Engineer: The target is an anti-sigma factor antagonist: MPEEVQKVLTFEIERDGNTAVVKCQGRLVAGTTEEFQRKVKLLLPETKVVVVDLAELAYVDSTGLGTLVRLYASARQQGCEFKLLHLGKQLRNVLKMTNLLSVFGETEDHGINIA

The starting binder is a nanobody, numbered sequentially along its chain: EVQLVESGGGLVQPGGSLRLSCVGSGRISDFDFLGWYRQAPGQEPEFLARIWSDGSTYYADSVKGRFTISRDLAKSTVYLQMDYLKPEDTAVYYCNAADGWGGGEAWGQGTQVTVSS

Analyst: All structures and binding effects here are computed estimates, which only experiments could confirm.

Engineer: Is there any binding penalty from swapping the binder's tryptophan 52 to tyrosine, serine 56 to aspartate and tyrosine 58 to arginine?

Analyst: Yes, a large predicted penalty. In the starting CDR2 loop, Trp52 rests against the target's Ala55 and His110, Ser56 grazes His110, and Tyr58 lies against Ala55, Glu56 and His86. The variant has no reliable pose, and no single swap can be blamed.

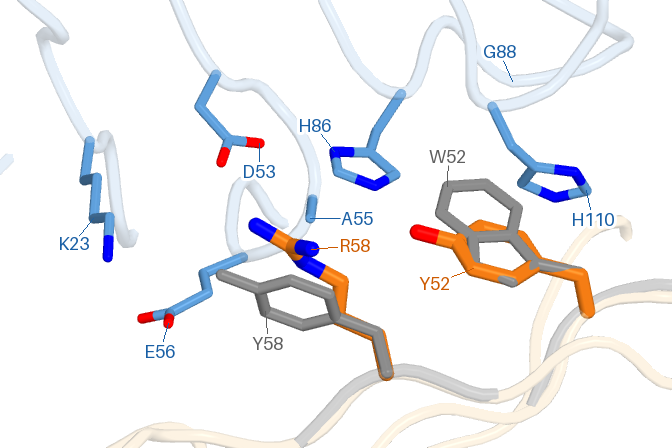
Tyrosine 58 to arginine and tryptophan 52 to tyrosine are overlaid on the earlier pose, with old side chains gray, new ones orange, and target residues including Ala55, Glu56 and His110 blue. Dashes in these pictures mark polar contacts in a single prediction; a bond that most other predictions lack is treated as absent in the text.

Engineer: Which way does binding move with tryptophan 101 to serine?

Analyst: Sharply downward, in the prediction. Trp101 in CDR3 nestles against the target's Val60, Asp61, Ser62, Leu65 and Val94. Serine is probably too small and polar to cover that partly hydrophobic patch, and the variant cannot be placed with confidence.

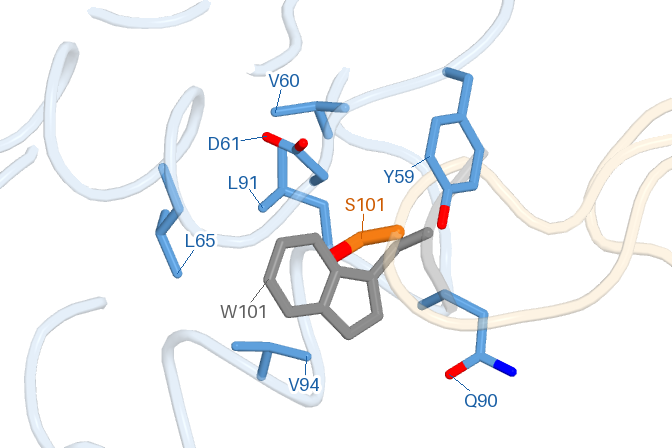
Tryptophan 101 to serine is shown with target Val60, Leu65 and Val94.

Engineer: Does tryptophan 52 to serine leave binding unchanged?

Analyst: No, predicted binding goes down. The swap removes the CDR2 ring that meets target Ala55 and His110. That packing seems useful, though serine's own contacts are uncertain.

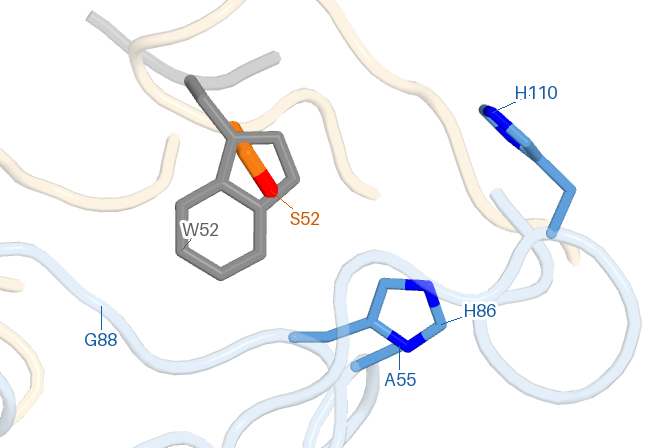
Tryptophan 52 to serine appears with target Ala55, His86 and His110.

Engineer: Would the binder lose grip with serine 56 to asparagine, tyrosine 58 to lysine and glutamate 105 to isoleucine?

Analyst: Yes, its modelled grip loosens greatly, and no dependable pose emerges. Ser56 has little contact to lose, so likelier causes are losing the Tyr58 ring or the salt bridge from CDR3's Glu105 to target Arg27.

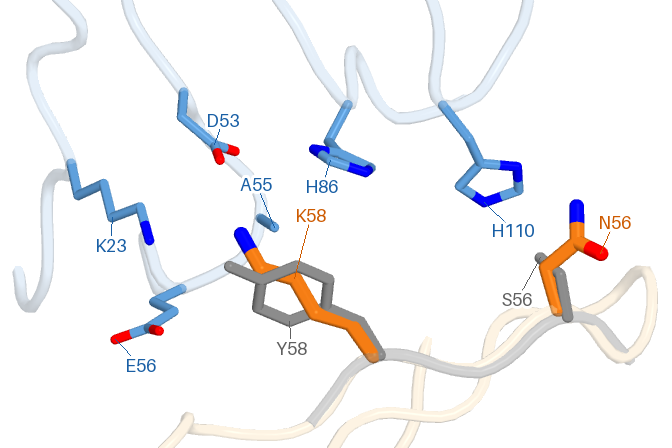
Tyrosine 58 to lysine and serine 56 to asparagine are overlaid near target Glu56, His86 and His110.

Engineer: True or false: aspartate 54 to glycine, glycine 102 to histidine and glutamate 105 to arginine would boost affinity.

Analyst: False; computed affinity falls steeply. The binder's Asp54 only brushes target His110, while its Gly102 backbone hydrogen-bonds to target Tyr59. Arginine at 105 could turn attraction to target Arg27 into repulsion, but there is no trustworthy pose to confirm it.

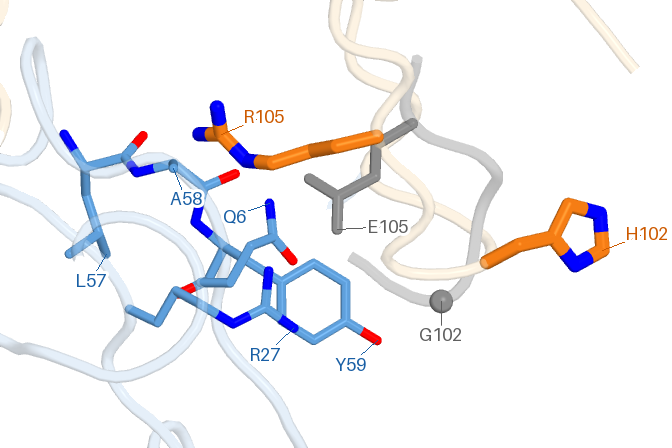
Glutamate 105 to arginine and glycine 102 to histidine are overlaid near target Arg27 and Tyr59.

Engineer: I'm considering ordering aspartate 32 to alanine with glycine 100 to threonine and glycine 102 to glutamate. Is that better or worse than the incumbent?

Analyst: Much worse, as predicted. Asp32 in CDR1 hydrogen-bonds to the backbone of target Lys89 and Gln90, which alanine's side chain cannot do. The two glycines bond through their backbones to target Val60 and Tyr59. With the variant's placement unresolved, these effects cannot be separated.

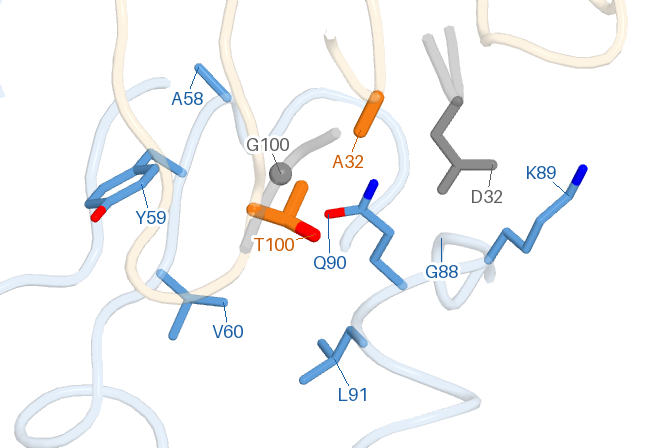
Glycine 100 to threonine and aspartate 32 to alanine appear with target Val60, Lys89 and Gln90.

Engineer: Any penalty from aspartate 32 to arginine alone?

Analyst: Yes, a predicted penalty. A short hydrogen-bond acceptor suited to the backbone of target Lys89 and Gln90 becomes a long, positive donor. It plausibly forfeits those bonds and repels the lysine, although its position is uncertain.

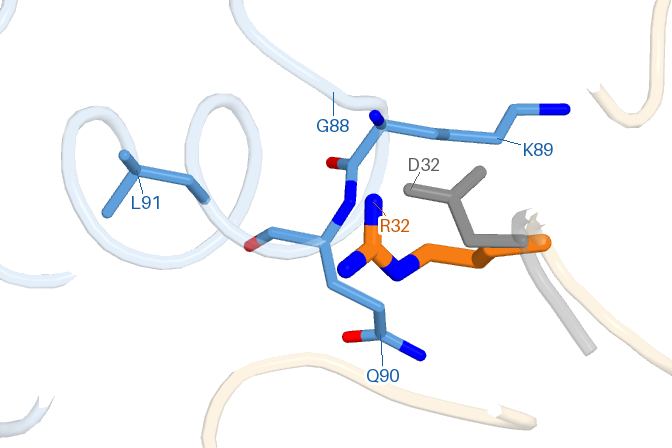
Aspartate 32 to arginine is overlaid near target Lys89 and Gln90.

Engineer: In which direction do aspartate 54 to tyrosine, glycine 100 to valine and glycine 102 to isoleucine take binding?

Analyst: Far downward, by the computed estimate, with no credible pose. Branched side chains may crowd CDR3 or distort the backbone that bonds to target Val60 and Tyr59. The added bulk at binder position 54 could also contribute.

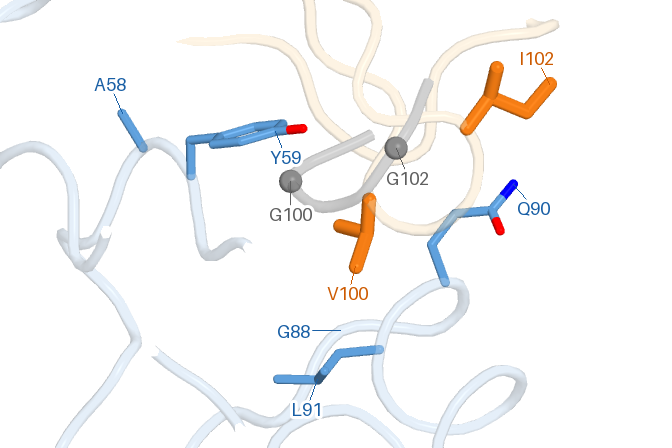
Glycine 100 to valine and glycine 102 to isoleucine are overlaid near target Ala58, Tyr59 and Leu91.

Engineer: Is binding unchanged by arginine 50 to valine, tyrosine 58 to histidine and glutamate 105 to serine?

Analyst: No, it is expected to drop heavily. Arg50 in CDR2 hydrogen-bonds to the backbone of target Ala55 and Leu57, and valine's side chain has no donor. The other swaps shrink a packing ring and remove the charge paired with target Arg27. Any replacement contacts are unclear.

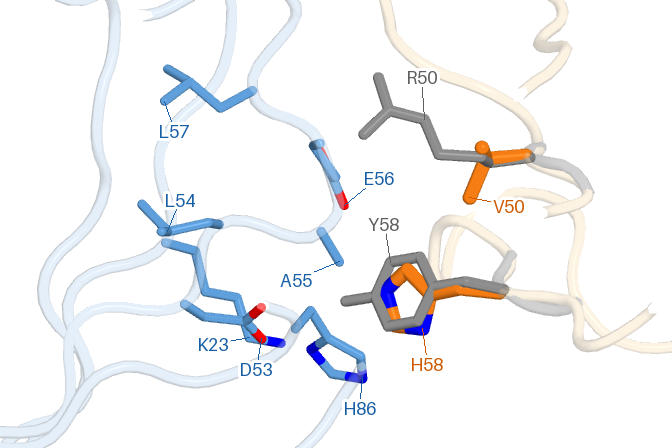
Tyrosine 58 to histidine and arginine 50 to valine are overlaid near target Ala55, Glu56 and Leu57.

Engineer: Would glycine 100 to asparagine with tryptophan 101 to isoleucine loosen the grip?

Analyst: Yes, the predicted grip loosens. In the incumbent, both CDR3 residues engage target Val60, one through its backbone and one through its rings. Isoleucine remains hydrophobic but probably covers less surface. No firm pose shows which swap matters more.

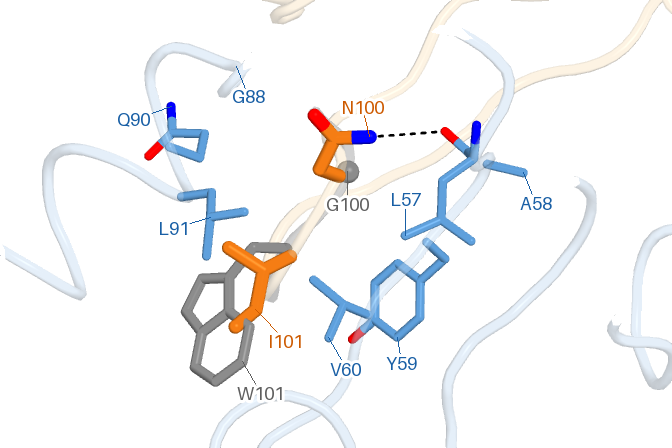
Tryptophan 101 to isoleucine and glycine 100 to asparagine appear with target Tyr59, Val60 and Leu91.

Engineer: True or false: glycine 102 to proline would raise affinity.

Analyst: True, predicted affinity rises greatly, and this becomes the incumbent. Proline gives up glycine's backbone hydrogen bond to target Tyr59 and instead sits against that tyrosine and Asp61. A backbone bond from framework Gly108 to target Met1 also disappears. The new packing, perhaps with a stiffer CDR3, apparently outweighs both losses.

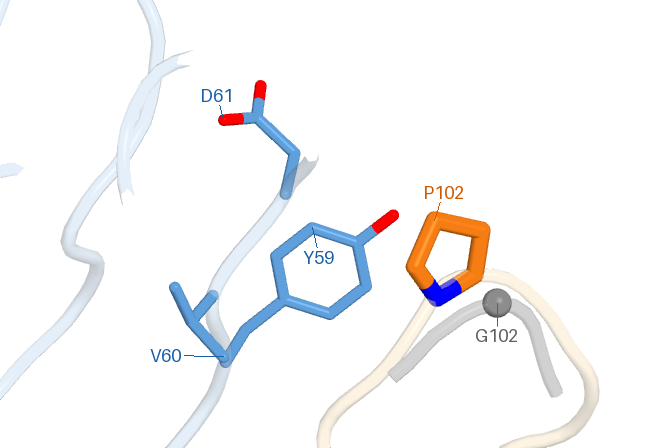
Glycine 102 to proline is shown with target Tyr59, Val60 and Asp61.

Engineer: Suppose I order arginine 50 to tyrosine with aspartate 99 to tyrosine. Better or worse?

Analyst: Far worse in modelled binding, with no convincing pose. Asp99 in CDR3 leans on target Gln90, and Arg50 holds the backbone of target Ala55 and Leu57. Tyrosine is unlikely to reproduce arginine's bonds, though either swap could be responsible.

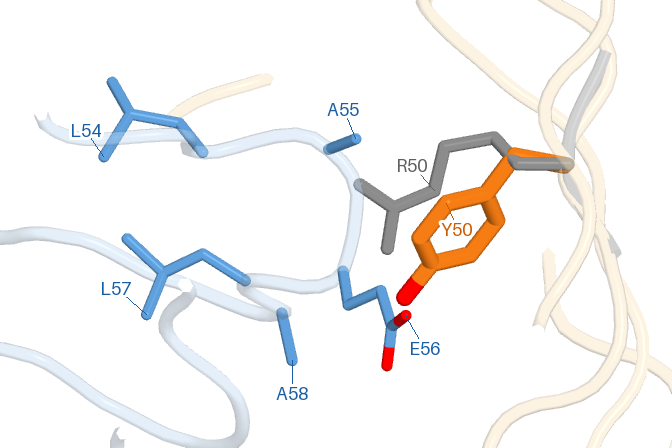
Arginine 50 to tyrosine is overlaid near target Ala55 and Leu57.

Engineer: Any penalty from aspartate 54 to asparagine, tyrosine 58 to arginine and glycine 104 to proline?

Analyst: None; it's a predicted bonus, and all three join the incumbent. Arg58 keeps tyrosine's packing against target Ala55 and Glu56 and forms salt bridges with Asp53 and Glu56, despite the target's positive Lys23 nearby. Binder positions 58 and 52 both lose contact with target His86. Asn54 only skims target Ile114 and Ala115, and CDR3 position 104 has no lasting contact before or after. The salt bridges are a plausible cause, but Arg58 also appears in the first round's loss, so its context seems to matter.

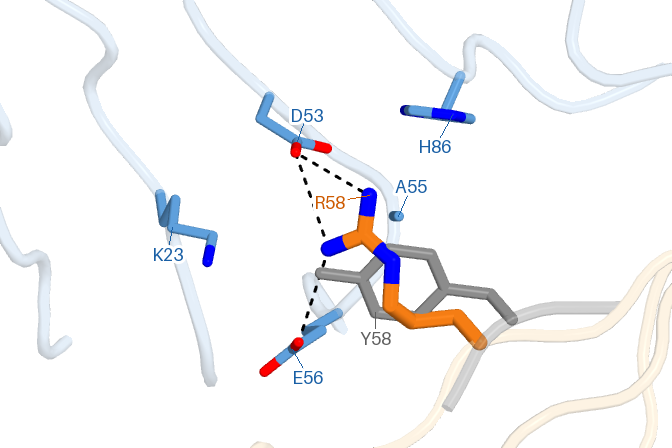
Tyrosine 58 to arginine is shown with target Lys23, Asp53 and Glu56.

Engineer: Which way does binding go with arginine 50 to valine and arginine 58 to histidine?

Analyst: Steeply downward, the prediction says. The variant's placement is uncertain, but valine cannot supply the hydrogen bonds to target Ala55 and Leu57, and a mostly neutral histidine is a poor salt-bridge partner for target Asp53 and Glu56.

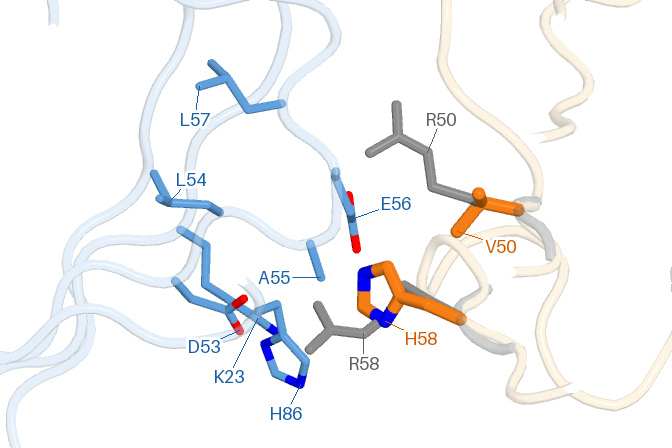
Arginine 58 to histidine and arginine 50 to valine are overlaid near target Asp53, Glu56 and Leu57.

Engineer: Does swapping the binder's tyrosine 59 to histidine and aspartate 99 to histidine leave binding unchanged?

Analyst: No, computed binding goes up, and both swaps carry forward. Before and after, CDR2 position 59 just grazes target Glu56 and position 99 rests against target Gln90. The contacts don't explain the gain.

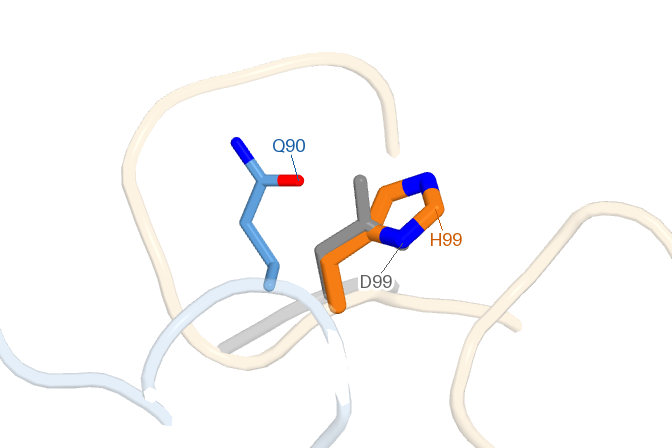
Aspartate 99 to histidine is shown with target Gln90.

Engineer: Would arginine 50 to tyrosine with proline 102 to isoleucine cost grip?

Analyst: Yes, a great deal of predicted grip, and the binder shifts. Tyr50 bonds to the backbone of target Gly26 instead of Ala55 and Leu57, and touches Glu56 and Ala58. Ile102 leaves target Tyr59, contacts Asp61 and Ser62, and makes a backbone bond with Val60. The binder's Phe33 and Tyr37 gain packing, but its Asp32 releases target Lys89 and Gln90. The new contacts seem a poor trade for the old anchors.

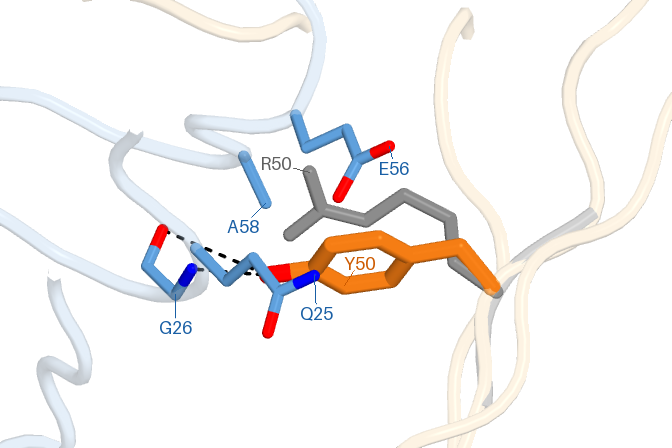
Arginine 50 to tyrosine is shown with target Gly26, Glu56 and Ala58, the old binder overlaid on the new pose.

Engineer: True or false: arginine 58 to tyrosine with tryptophan 101 to phenylalanine would boost affinity.

Analyst: False; expected affinity drops sharply. Tyr58 hydrogen-bonds to target Glu56 and regains His86 but lacks the salt bridges. Phe101 reaches only target Val60 and Val94, whereas tryptophan also covers Asp61, Ser62, Leu65, Gln90 and Leu91. Both swaps may contribute.

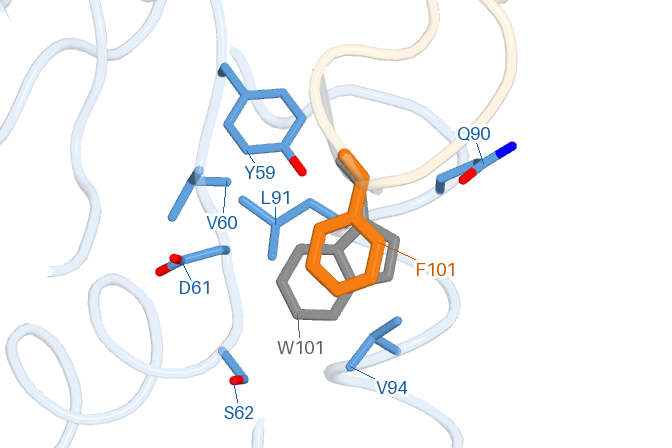
Tryptophan 101 to phenylalanine appears with target Val60, Leu91 and Val94.

Engineer: If I order just arginine 58 to histidine, is it better or worse than the incumbent?

Analyst: Much worse, by prediction. His58 touches and hydrogen-bonds to target Glu56, but the salt bridges and Ala55 contact vanish. The binder also shifts, parting its framework Asp61 from target Lys23 and Glu14, and its Trp107 from target Pro2. This lone swap supports a role for arginine's reach and charge.

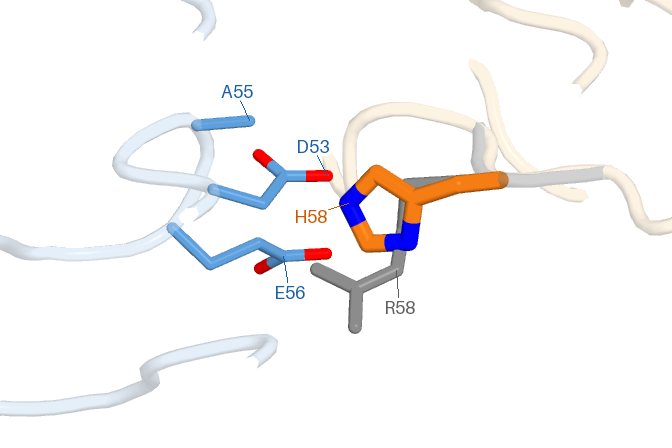
Arginine 58 to histidine is shown with target Asp53, Ala55 and Glu56, the old binder overlaid on the new pose.

Engineer: Any penalty from asparagine 54 to aspartate, histidine 59 to tyrosine and alanine 98 to glycine?

Analyst: Yes, a large computed penalty, with no reliable pose. The binder's Asn54 and His59 merely brush target Ala115 and Glu56 respectively, and Ala98 has no stable contact, so the contacts offer little explanation. Glycine might make CDR3 too flexible, but that swap is not isolated.

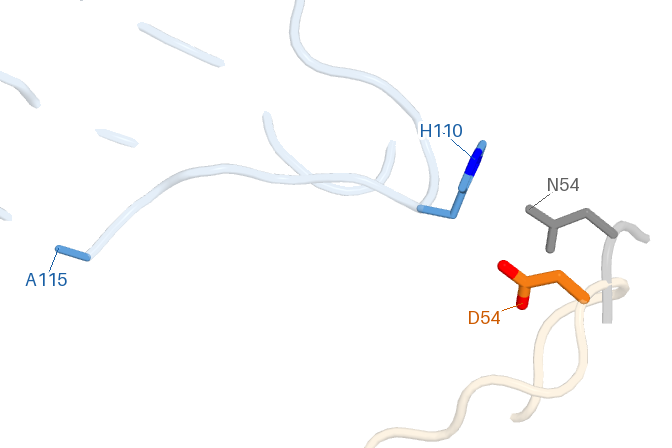
Asparagine 54 to aspartate appears with target His110 and Ala115.

Engineer: Which design comes out best overall?

Analyst: The incumbent, predicted to bind far better than the start. It carries aspartate 54 to asparagine, tyrosine 58 to arginine, tyrosine 59 to histidine, aspartate 99 to histidine, glycine 102 to proline and glycine 104 to proline.

Its sequence is: EVQLVESGGGLVQPGGSLRLSCVGSGRISDFDFLGWYRQAPGQEPEFLARIWSNGSTRHADSVKGRFTISRDLAKSTVYLQMDYLKPEDTAVYYCNAAHGWPGPEAWGQGTQVTVSS

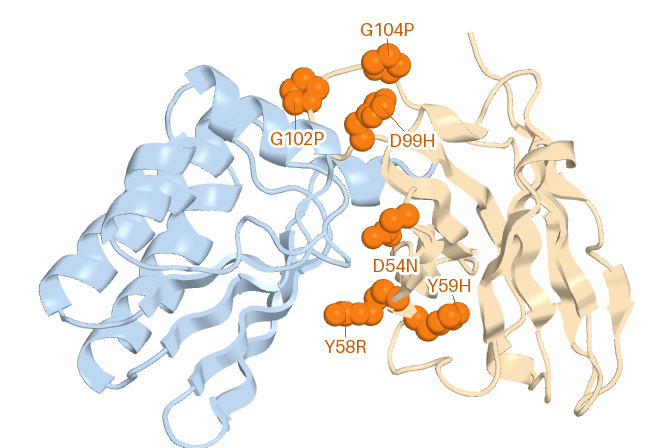
The whole final complex shows the target in pale blue and the binder in pale orange, with side chains that differ from the start as orange spheres.

Engineer: What does this target want from a binder?

Analyst: In CDR3, the predictions favor Gly100 bonding to the backbone of target Val60, a broad tryptophan at 101 over target Val60, Leu65, Leu91 and Val94, and proline at 102 against target Tyr59 and Asp61. That proline is the only gain traced to a single swap.

In CDR2, they favor Arg50 donating hydrogen bonds to the target backbone, a large aromatic at 52 and, alongside the other retained swaps, Arg58 pairing with target Asp53 and Glu56. In CDR1, they favor the short acceptor Asp32 at target Lys89 and Gln90. The framework's Tyr37, Pro45, Tyr94 and Trp107 cover the target's N-terminal stretch, though no swap tests them.

They argue against smaller side chains at binder positions 52 and 101, arginine at 32 and histidine at 58. Every variant replacing Arg50, Gly100 or Glu105 also fares worse, but always with other swaps, so those cautions are less certain.